Researcher: The target is a DUF2283 domain-containing protein from Streptomyces: MTPERYELVFADGAEGEEDVVIVSRTEYTGAGGHPVYVDPSGIVRAEISDQGEVRILASGAGQVPARVLRARALS

The starting antibody Fv, numbered sequentially along each chain, is: VH: QVQLVQSGAEVKKPGASVKVSCKAFGYTFTTNLIHWVRQAPGQGLEWVGWINPKNGNTNYAQKFQGRVTMTRDTSISTAYMELSRLRSDDTAVYYCARYDFYPIPQLIWGQGTMVTVSS VL: DIQMTQSPSSVSASVGDRVTIACRASESIGTFLNWYQQRPGKAPQLLIYAASNLKSGVPSRFSGSGSGTDFTLTINSLQPEDFATYYCQQDFSSHLTFGGGTKLEIK

In silico complex, binder last:
């Protein structure tokens, strides 16, 4: 079954710390046919495949999205 | 190895309908959207819509809403696009294409189907 | 839908020339911008994905740049096989939209 939520871990380029974001499934589908997930603020958007492959659609003010180190299904 | 093979060219009169098929090979048909894109002679590429083969859900460009129907038959790995109420300006090559973002974001295109609408 | 505006619509150039093609999105699309080359009678072929990454096998004379709304394809030292039509295409939205195309012709 398609997970309802994911934990996404991003690299923090400044200090090497990891940022953790929880994203929830929306009704929307990305260009690859997989569900779109968003965080509570709506700033982080991702398309996540059945294999857990992540395409970050948005992660902040028009910047190149941060690289996801790993993604873990929560539901 | 991924390949999309489309049905042959069609000639139609204004007011008729056309249904183009797109058979998928070399991957699991239900894992990716199939997009339809058309190109009138000497013109650019125009997105028509997509179908999700897993569940049959569709999404159409507003220009085609009400005239296009996309379907699929998962038992034969085939997607279809039907366009009704044809006009001469629907004359175009119609492509199906599979999109995936992994390992790179890429459309894999069928060979195209020429649809000619003329009196 | 996200509108993609491409300029110029055509370019006349010689072998060895440098050509720059511009693409503008109606809203920010990050780096979700791809460039396709289309030869007459053929389906489009991917050249550059995610604004600046060359697909494997694409010559290094092709380059892409930009983010947000403004993007550029550059071809350095044109070769005879480069005379084709070029399209930008966004994949930020599942409603994949294309620029109007730039036809590159031999002078």
């Amino acid at each position: 079954m398609t997970p309802e939520r994911y934990e996404l871990v991003f690299a923090d380029g400044a200090e090497g710390e990891e940022d953790v974001v929880i994203v929830s499934r929306t009704e929307y589908t990305g260009a690859g046919g997989h569900p779109v997930y968003v965080d509570p603020s709506g700033i982080v958007r991702a398309e996540i495949s059945d294999q857990g492959e992540v395409r970050i659609l948005a992660s902040g003010a028009g910047q190149v999205p941060a690289r996801v180190l790993r993604a873990r299904a929560l539901s | 190895q991924v390949q999309l093979v489309q049905s042959g060219a069609e000639v139609k009169k204004p007011g008729a309908s056309v249904k183009v098929s797109c058979k998928a090979f070399g991957y699991t048909f239900t894992t990716n959207l199939i997009h339809w894109v058309r190109q009138a002679p000497g013109q650019g590429l125009e997105w028509v819509g997509w179908i999700n083969p897993k569940n049959g859900n569709t999404n159409y460009a507003q220009k085609f809403q009400g005239r296009v129907t996309m379907t699929r038959d998962t038992s034969i790995s085939t997607a279809y696009m039907e366009l009704s109420r044809l006009r001469s300006d629907d004359t175009a090559v119609y492509y199906c294409a599979r999109y995936d973002f992994y390992p790179i974001p890429q459309l894999i295109w069928g060979q195209g189907t020429m649809v000619t609408v003329s009196s | 839908d996200i509108q993609m505006t491409q300029s110029p619509s055509s370019v006349s150039a010689s072998v060895g020339d440098r050509v720059t093609i511009a693409c503008r999105a109606s809203e920010s699309i990050g780096t979700f911008l791809n460039w396709y080359q289309q030869r007459p009678g053929k389906a489009p072929q991917l050249l550059i994905y995610a604004a600046s990454n060359l697909k494997s096998g694409v010559p290094s004379r092709f380059s892409g740049s930009g983010s947000g709304t403004d993007f550029t394809l550059t071809i350095n030292s044109l070769q005879p096989e480069d005379f084709a039509t070029y399209y930008c295409q966004q994949d930020f939205s599942s409603h994949l939209t294309f620029g109007g195309g730039t036809k590159l012709e031999i002078k």

Modeller: Every structure and shift in binding here is computed, not measured.

Researcher: What does light-chain S93G, in CDR-L3, do?

Modeller: The starting design has no reliable pose, so the serine's contacts are unknown. The mutant ranks about level and is not kept. Its pose is also uncertain.

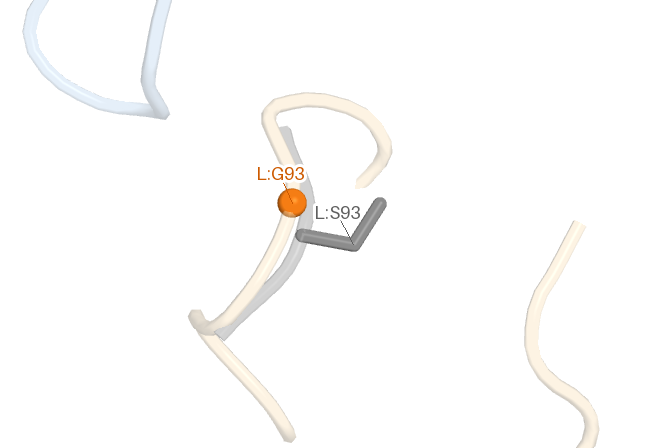
Light-chain S93G, with the old side chain gray, the new one orange, and no target residue (blue in close-ups) near enough to draw. The close-ups each come from a single predicted structure, whose polar contacts are dashed; the text follows the consensus of the predictions, so the two can differ.

Researcher: And heavy-chain W50S, in CDR-H2?

Modeller: The tryptophan's contacts are likewise unknown. Predicted affinity hardly moves, so W50 stays. The serine finds no consistent partner on the target.

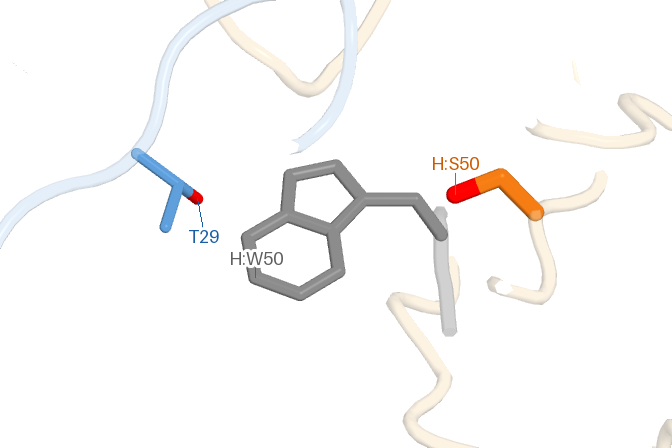
Heavy-chain W50S with target T29.

Researcher: What about light-chain F92L, in CDR-L3?

Modeller: The phenylalanine cannot be placed against the target either. This mutant ranks better and becomes the current lead. Leucine only grazes target L57, which does little to explain the gain.

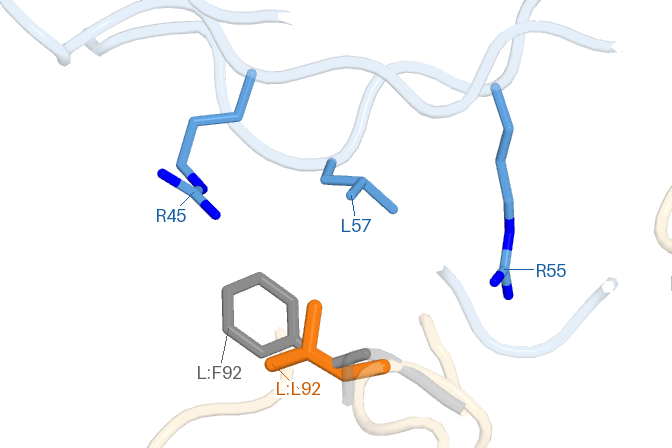
Light-chain F92L with target R45, R55 and L57.

Researcher: How does heavy-chain Y99V fare in CDR-H3?

Modeller: The tyrosine rests against target A31 and G32 and hydrogen-bonds to target R55. Predicted affinity falls with valine. No dependable pose remains, perhaps because valine lacks both the reach and the hydroxyl.

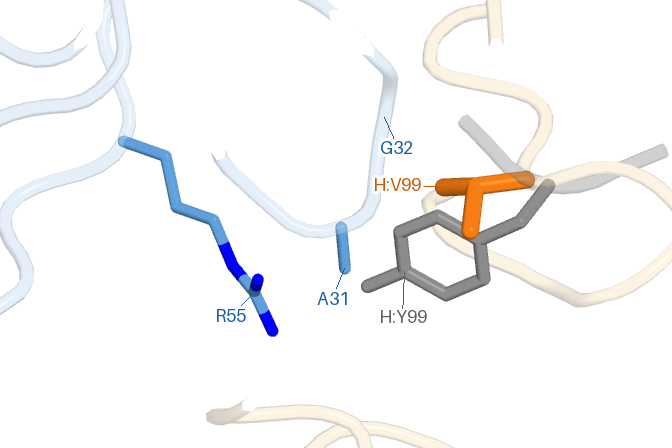
Heavy-chain Y99V, laid onto the earlier design's pose, with target A31, G32 and R55.

Researcher: And heavy-chain Y99M?

Modeller: It replaces the same ring and hydrogen bond, and ranks worse, so Y99 stays. The pose is again unclear. Methionine is longer than valine, which suggests that hydrophobic length cannot stand in for tyrosine.

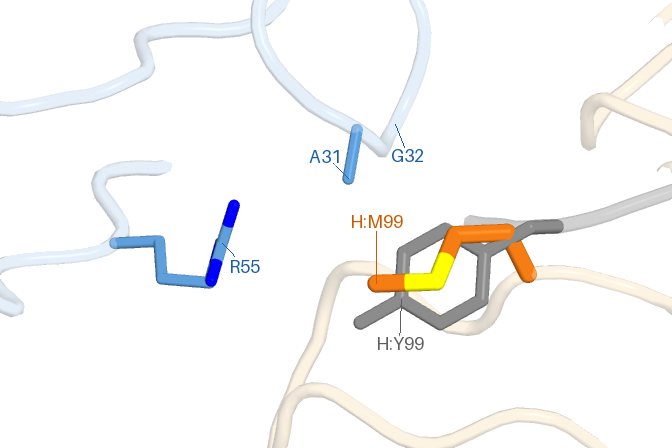
Heavy-chain Y99M with target A31, G32 and R55.

Researcher: What happens with heavy-chain L33G, in CDR-H1?

Modeller: The leucine lies against target G33. Computed binding goes down sharply, and the substitution is dropped. The mutant has no trustworthy pose; glycine probably removes support for the target loop and may loosen CDR-H1.

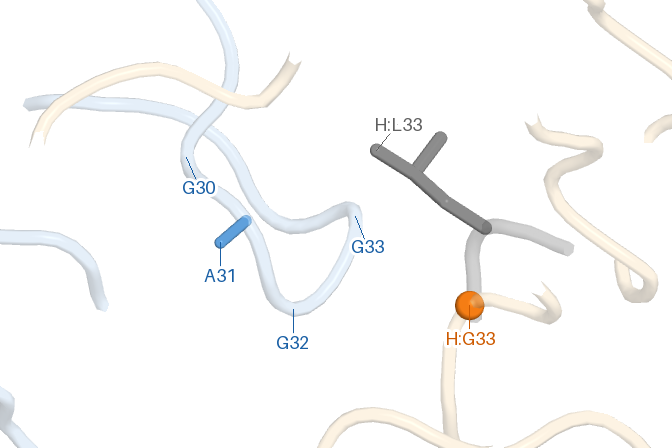
Heavy-chain L33G with target G30, A31, G32 and G33.

Researcher: And heavy-chain Y102R, in CDR-H3?

Modeller: The tyrosine leans on target E53. Arginine is computed to be unfavorable, so Y102 stays. The pose becomes uncertain despite the opposite charges, hinting that a ring suits this spot better than a long, flexible cation.

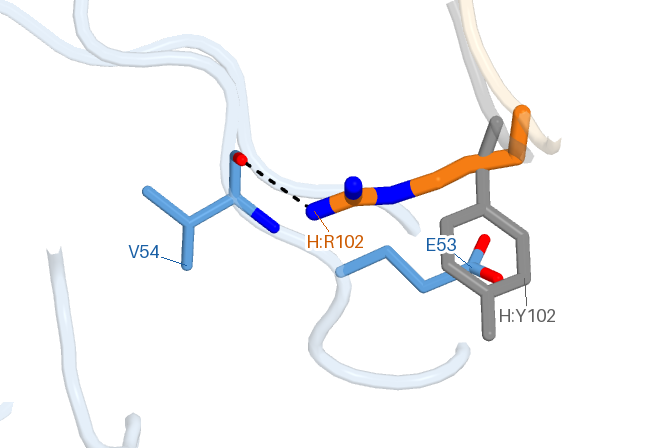
Heavy-chain Y102R with target E53 and V54.

Researcher: What does light-chain F32N do in CDR-L1?

Modeller: The phenylalanine contacts target R55 and L57. Predicted affinity rises, making this the current lead. Asparagine still meets L57 and now hydrogen-bonds to R55, while heavy-chain F101 gains contact with target S49. A small amide probably partners the arginine better here than a bulky ring.

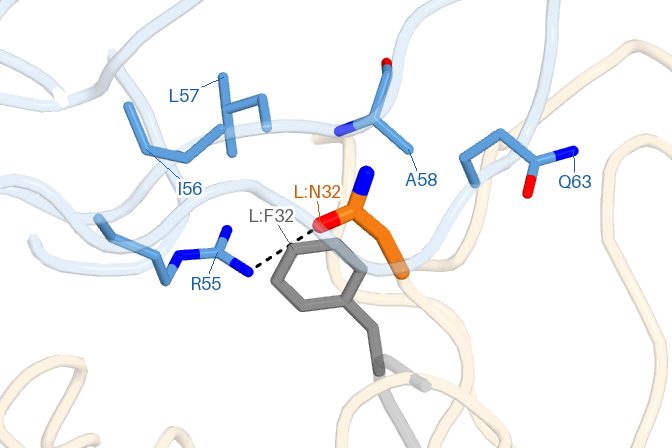
Light-chain F32N with target R55, I56, L57, A58 and Q63.

Researcher: How about heavy-chain F101N, in CDR-H3?

Modeller: That ring spans target H34, E47, S49, E53, V54 and R55, mostly strand residues. The mutant ranks worse. Asparagine retains only R55, so lost packing is the likely cause.

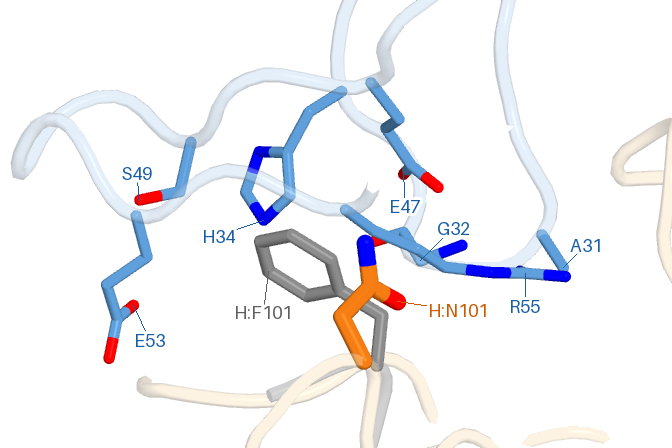
Heavy-chain F101N with target residues including H34, E47, S49, E53 and R55.

Researcher: And heavy-chain F101L?

Modeller: The same broad patch is involved. Computed binding goes down, and F101 stays. Leucine reaches target E47, S49, E53 and R55 but misses H34 and V54, although heavy-chain P105 picks up contact with R55. The patch seems to need the ring's wide, flat face.

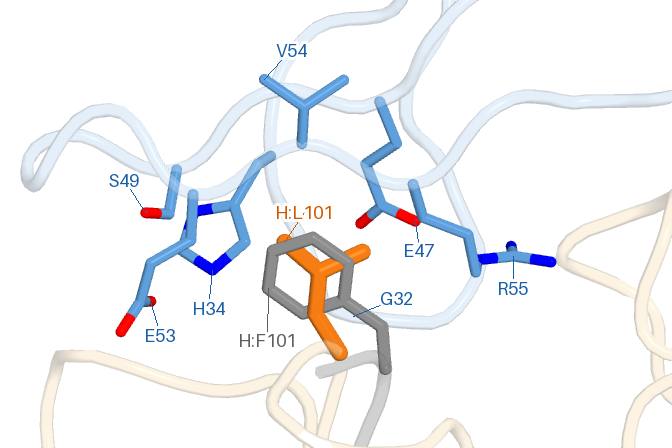
Heavy-chain F101L with target G32, H34, E47, S49 and E53 to R55.

Researcher: What about heavy-chain T31I, in CDR-H1?

Modeller: The threonine just brushes target H34. The ranking is essentially unchanged, and T31 remains. Isoleucine skims target G32 and H34, probably too lightly to matter. Light-chain N32 gains a hydrogen bond to the target L57 backbone, without evident benefit.

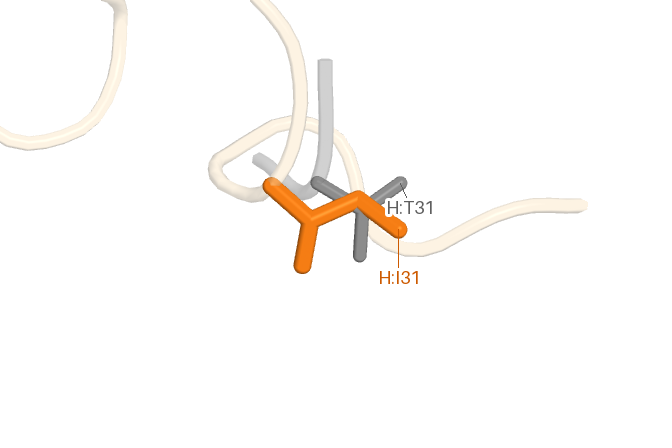
Heavy-chain T31I, with no target residue near enough to draw.

Researcher: And heavy-chain L33N?

Modeller: In the current lead, the leucine sits against target G32 and G33. Asparagine is computed to be favorable and is carried forward. It keeps those contacts, hydrogen-bonds to the target A31 backbone, and makes a backbone-to-backbone hydrogen bond with G32.

Elsewhere, the heavy-chain T31 backbone bonds to target H34, heavy-chain N52 bonds to the target G33 backbone, and light-chain T31 meets target P65. Glycine-rich loops leave their backbone accessible, which probably rewards a compact polar side chain.

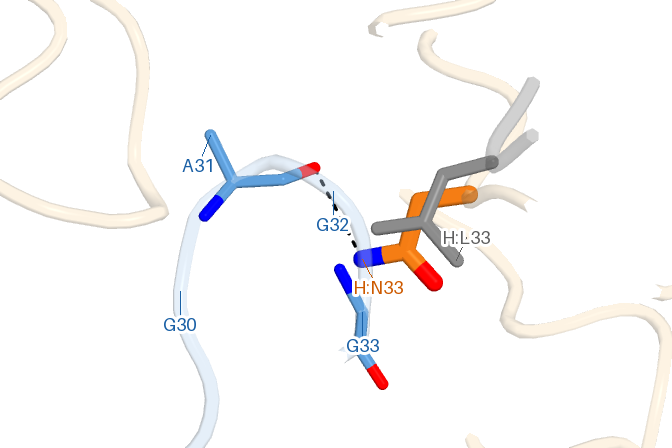
Heavy-chain L33N with target G30, A31, G32 and G33.

Researcher: What does light-chain S93G do in this background?

Modeller: The serine has only a glancing contact with target A31. This time predicted affinity falls, so S93 stays. Glycine keeps that light touch, heavy-chain W50 meets target T29, and light-chain S94 bonds to the T29 backbone. However, heavy-chain T31 loses its bond to target H34, and heavy-chain N33 loses its backbone bond with target G32 and its packing against G33. A more flexible CDR-L3 may shift how the target loop sits.

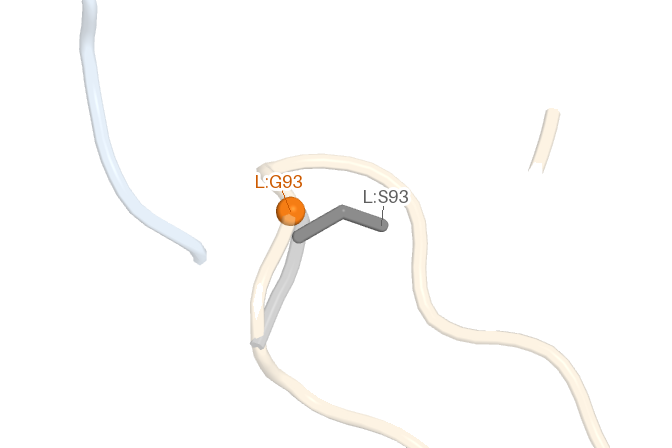
Light-chain S93G, with no target residue close enough to show.

Researcher: How does heavy-chain N33Y fare?

Modeller: The asparagine holds target A31 to G33 through hydrogen bonds and packing. Tyrosine ranks worse and is not adopted. It keeps the G32 and G33 contacts and both touches and hydrogen-bonds to target T29, but the A31 bond disappears. Heavy-chain N52 also loses its bond to target G33, and light-chain S94 its contact with target G30. The larger ring may displace the loop.

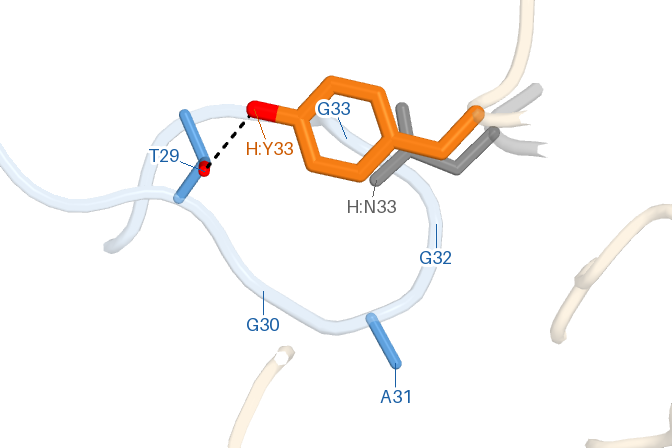
Heavy-chain N33Y with target T29 to G33.

Researcher: And heavy-chain Y102H?

Modeller: The tyrosine still rests on target E53. Computed binding holds about steady, leaving the current lead in place. Histidine keeps that contact, consistent with a ring being useful here.

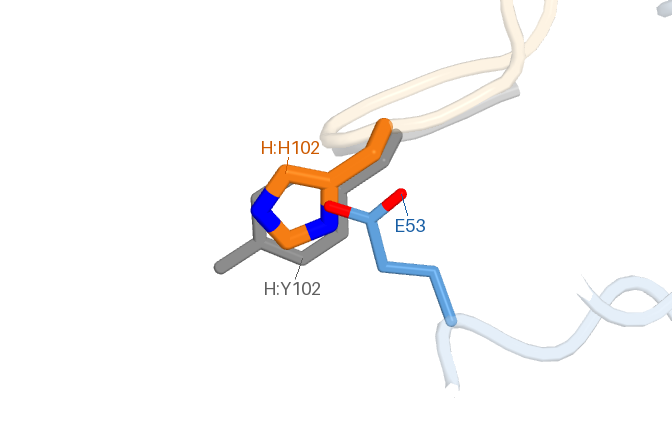
Heavy-chain Y102H with target E53.

Researcher: What about light-chain I29N, in CDR-L1?

Modeller: The isoleucine grazes target A58 and S59. The mutant ranks about the same and is not kept. Asparagine is equally peripheral, which may explain the tie, even though light-chain N32 gains a hydrogen bond to the target I56 backbone.

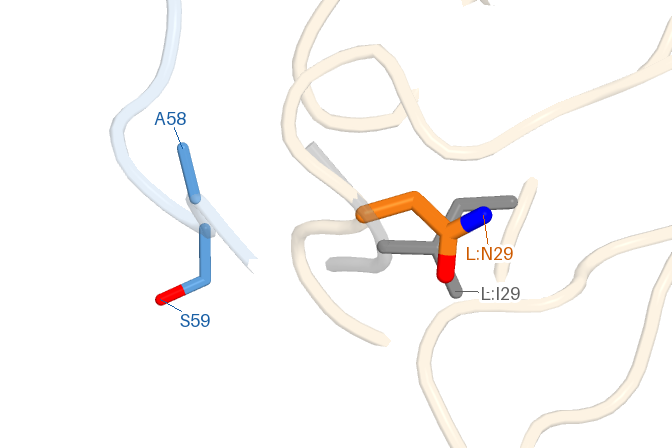
Light-chain I29N with target A58 and S59.

Researcher: And heavy-chain K54D, in CDR-H2?

Modeller: The lysine forms a salt bridge with target D50. Predicted affinity is little changed, and K54 stays. Aspartate makes no lasting target contact, and heavy-chain N52 loses its bond to target G33. The contacts do not explain why these losses cost so little.

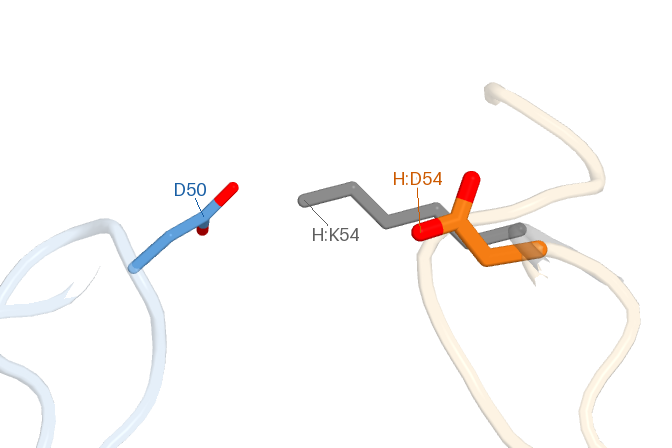
Heavy-chain K54D with target D50.

Researcher: Which design ranks best overall?

Modeller: The one carrying light-chain F92L, light-chain F32N and heavy-chain L33N. It ranks far better than the start, with moderate confidence in its predicted interface. Its sequence is: VH: QVQLVQSGAEVKKPGASVKVSCKAFGYTFTTNNIHWVRQAPGQGLEWVGWINPKNGNTNYAQKFQGRVTMTRDTSISTAYMELSRLRSDDTAVYYCARYDFYPIPQLIWGQGTMVTVSS VL: DIQMTQSPSSVSASVGDRVTIACRASESIGTNLNWYQQRPGKAPQLLIYAASNLKSGVPSRFSGSGSGTDFTLTINSLQPEDFATYYCQQDLSSHLTFGGGTKLEIK

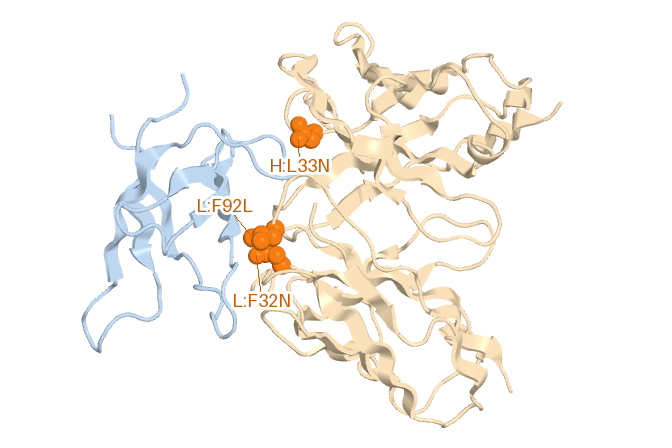
The whole final complex, with the target pale blue, the binder pale orange and the side chains that differ from the start as orange spheres.

Researcher: What does this target want from a binder?

Modeller: The predictions favor engaging both its glycine-rich loop and its strands. At the loop, target G30 to G33, they favor hydrogen bonds to the backbone. Asparagine is the best residue tried at heavy-chain 33, and heavy-chain H35 and N52 add such bonds, though neither is tested by substitution.

On the strands, they favor a broad aromatic face at heavy-chain 101 and a ring at heavy-chain 102, either tyrosine or histidine. Target R55 is modelled with polar partners: heavy-chain Y99, light-chain N32 and a salt bridge from the untested light-chain D91. At light-chain 92, beside target L57 and S59, leucine is preferred to phenylalanine.

The predictions argue against giving up the rings at heavy-chain 99, 101 and 102, against glycine or tyrosine at heavy-chain 33, and against glycine at light-chain 93 once the loop's hydrogen bonds are in place.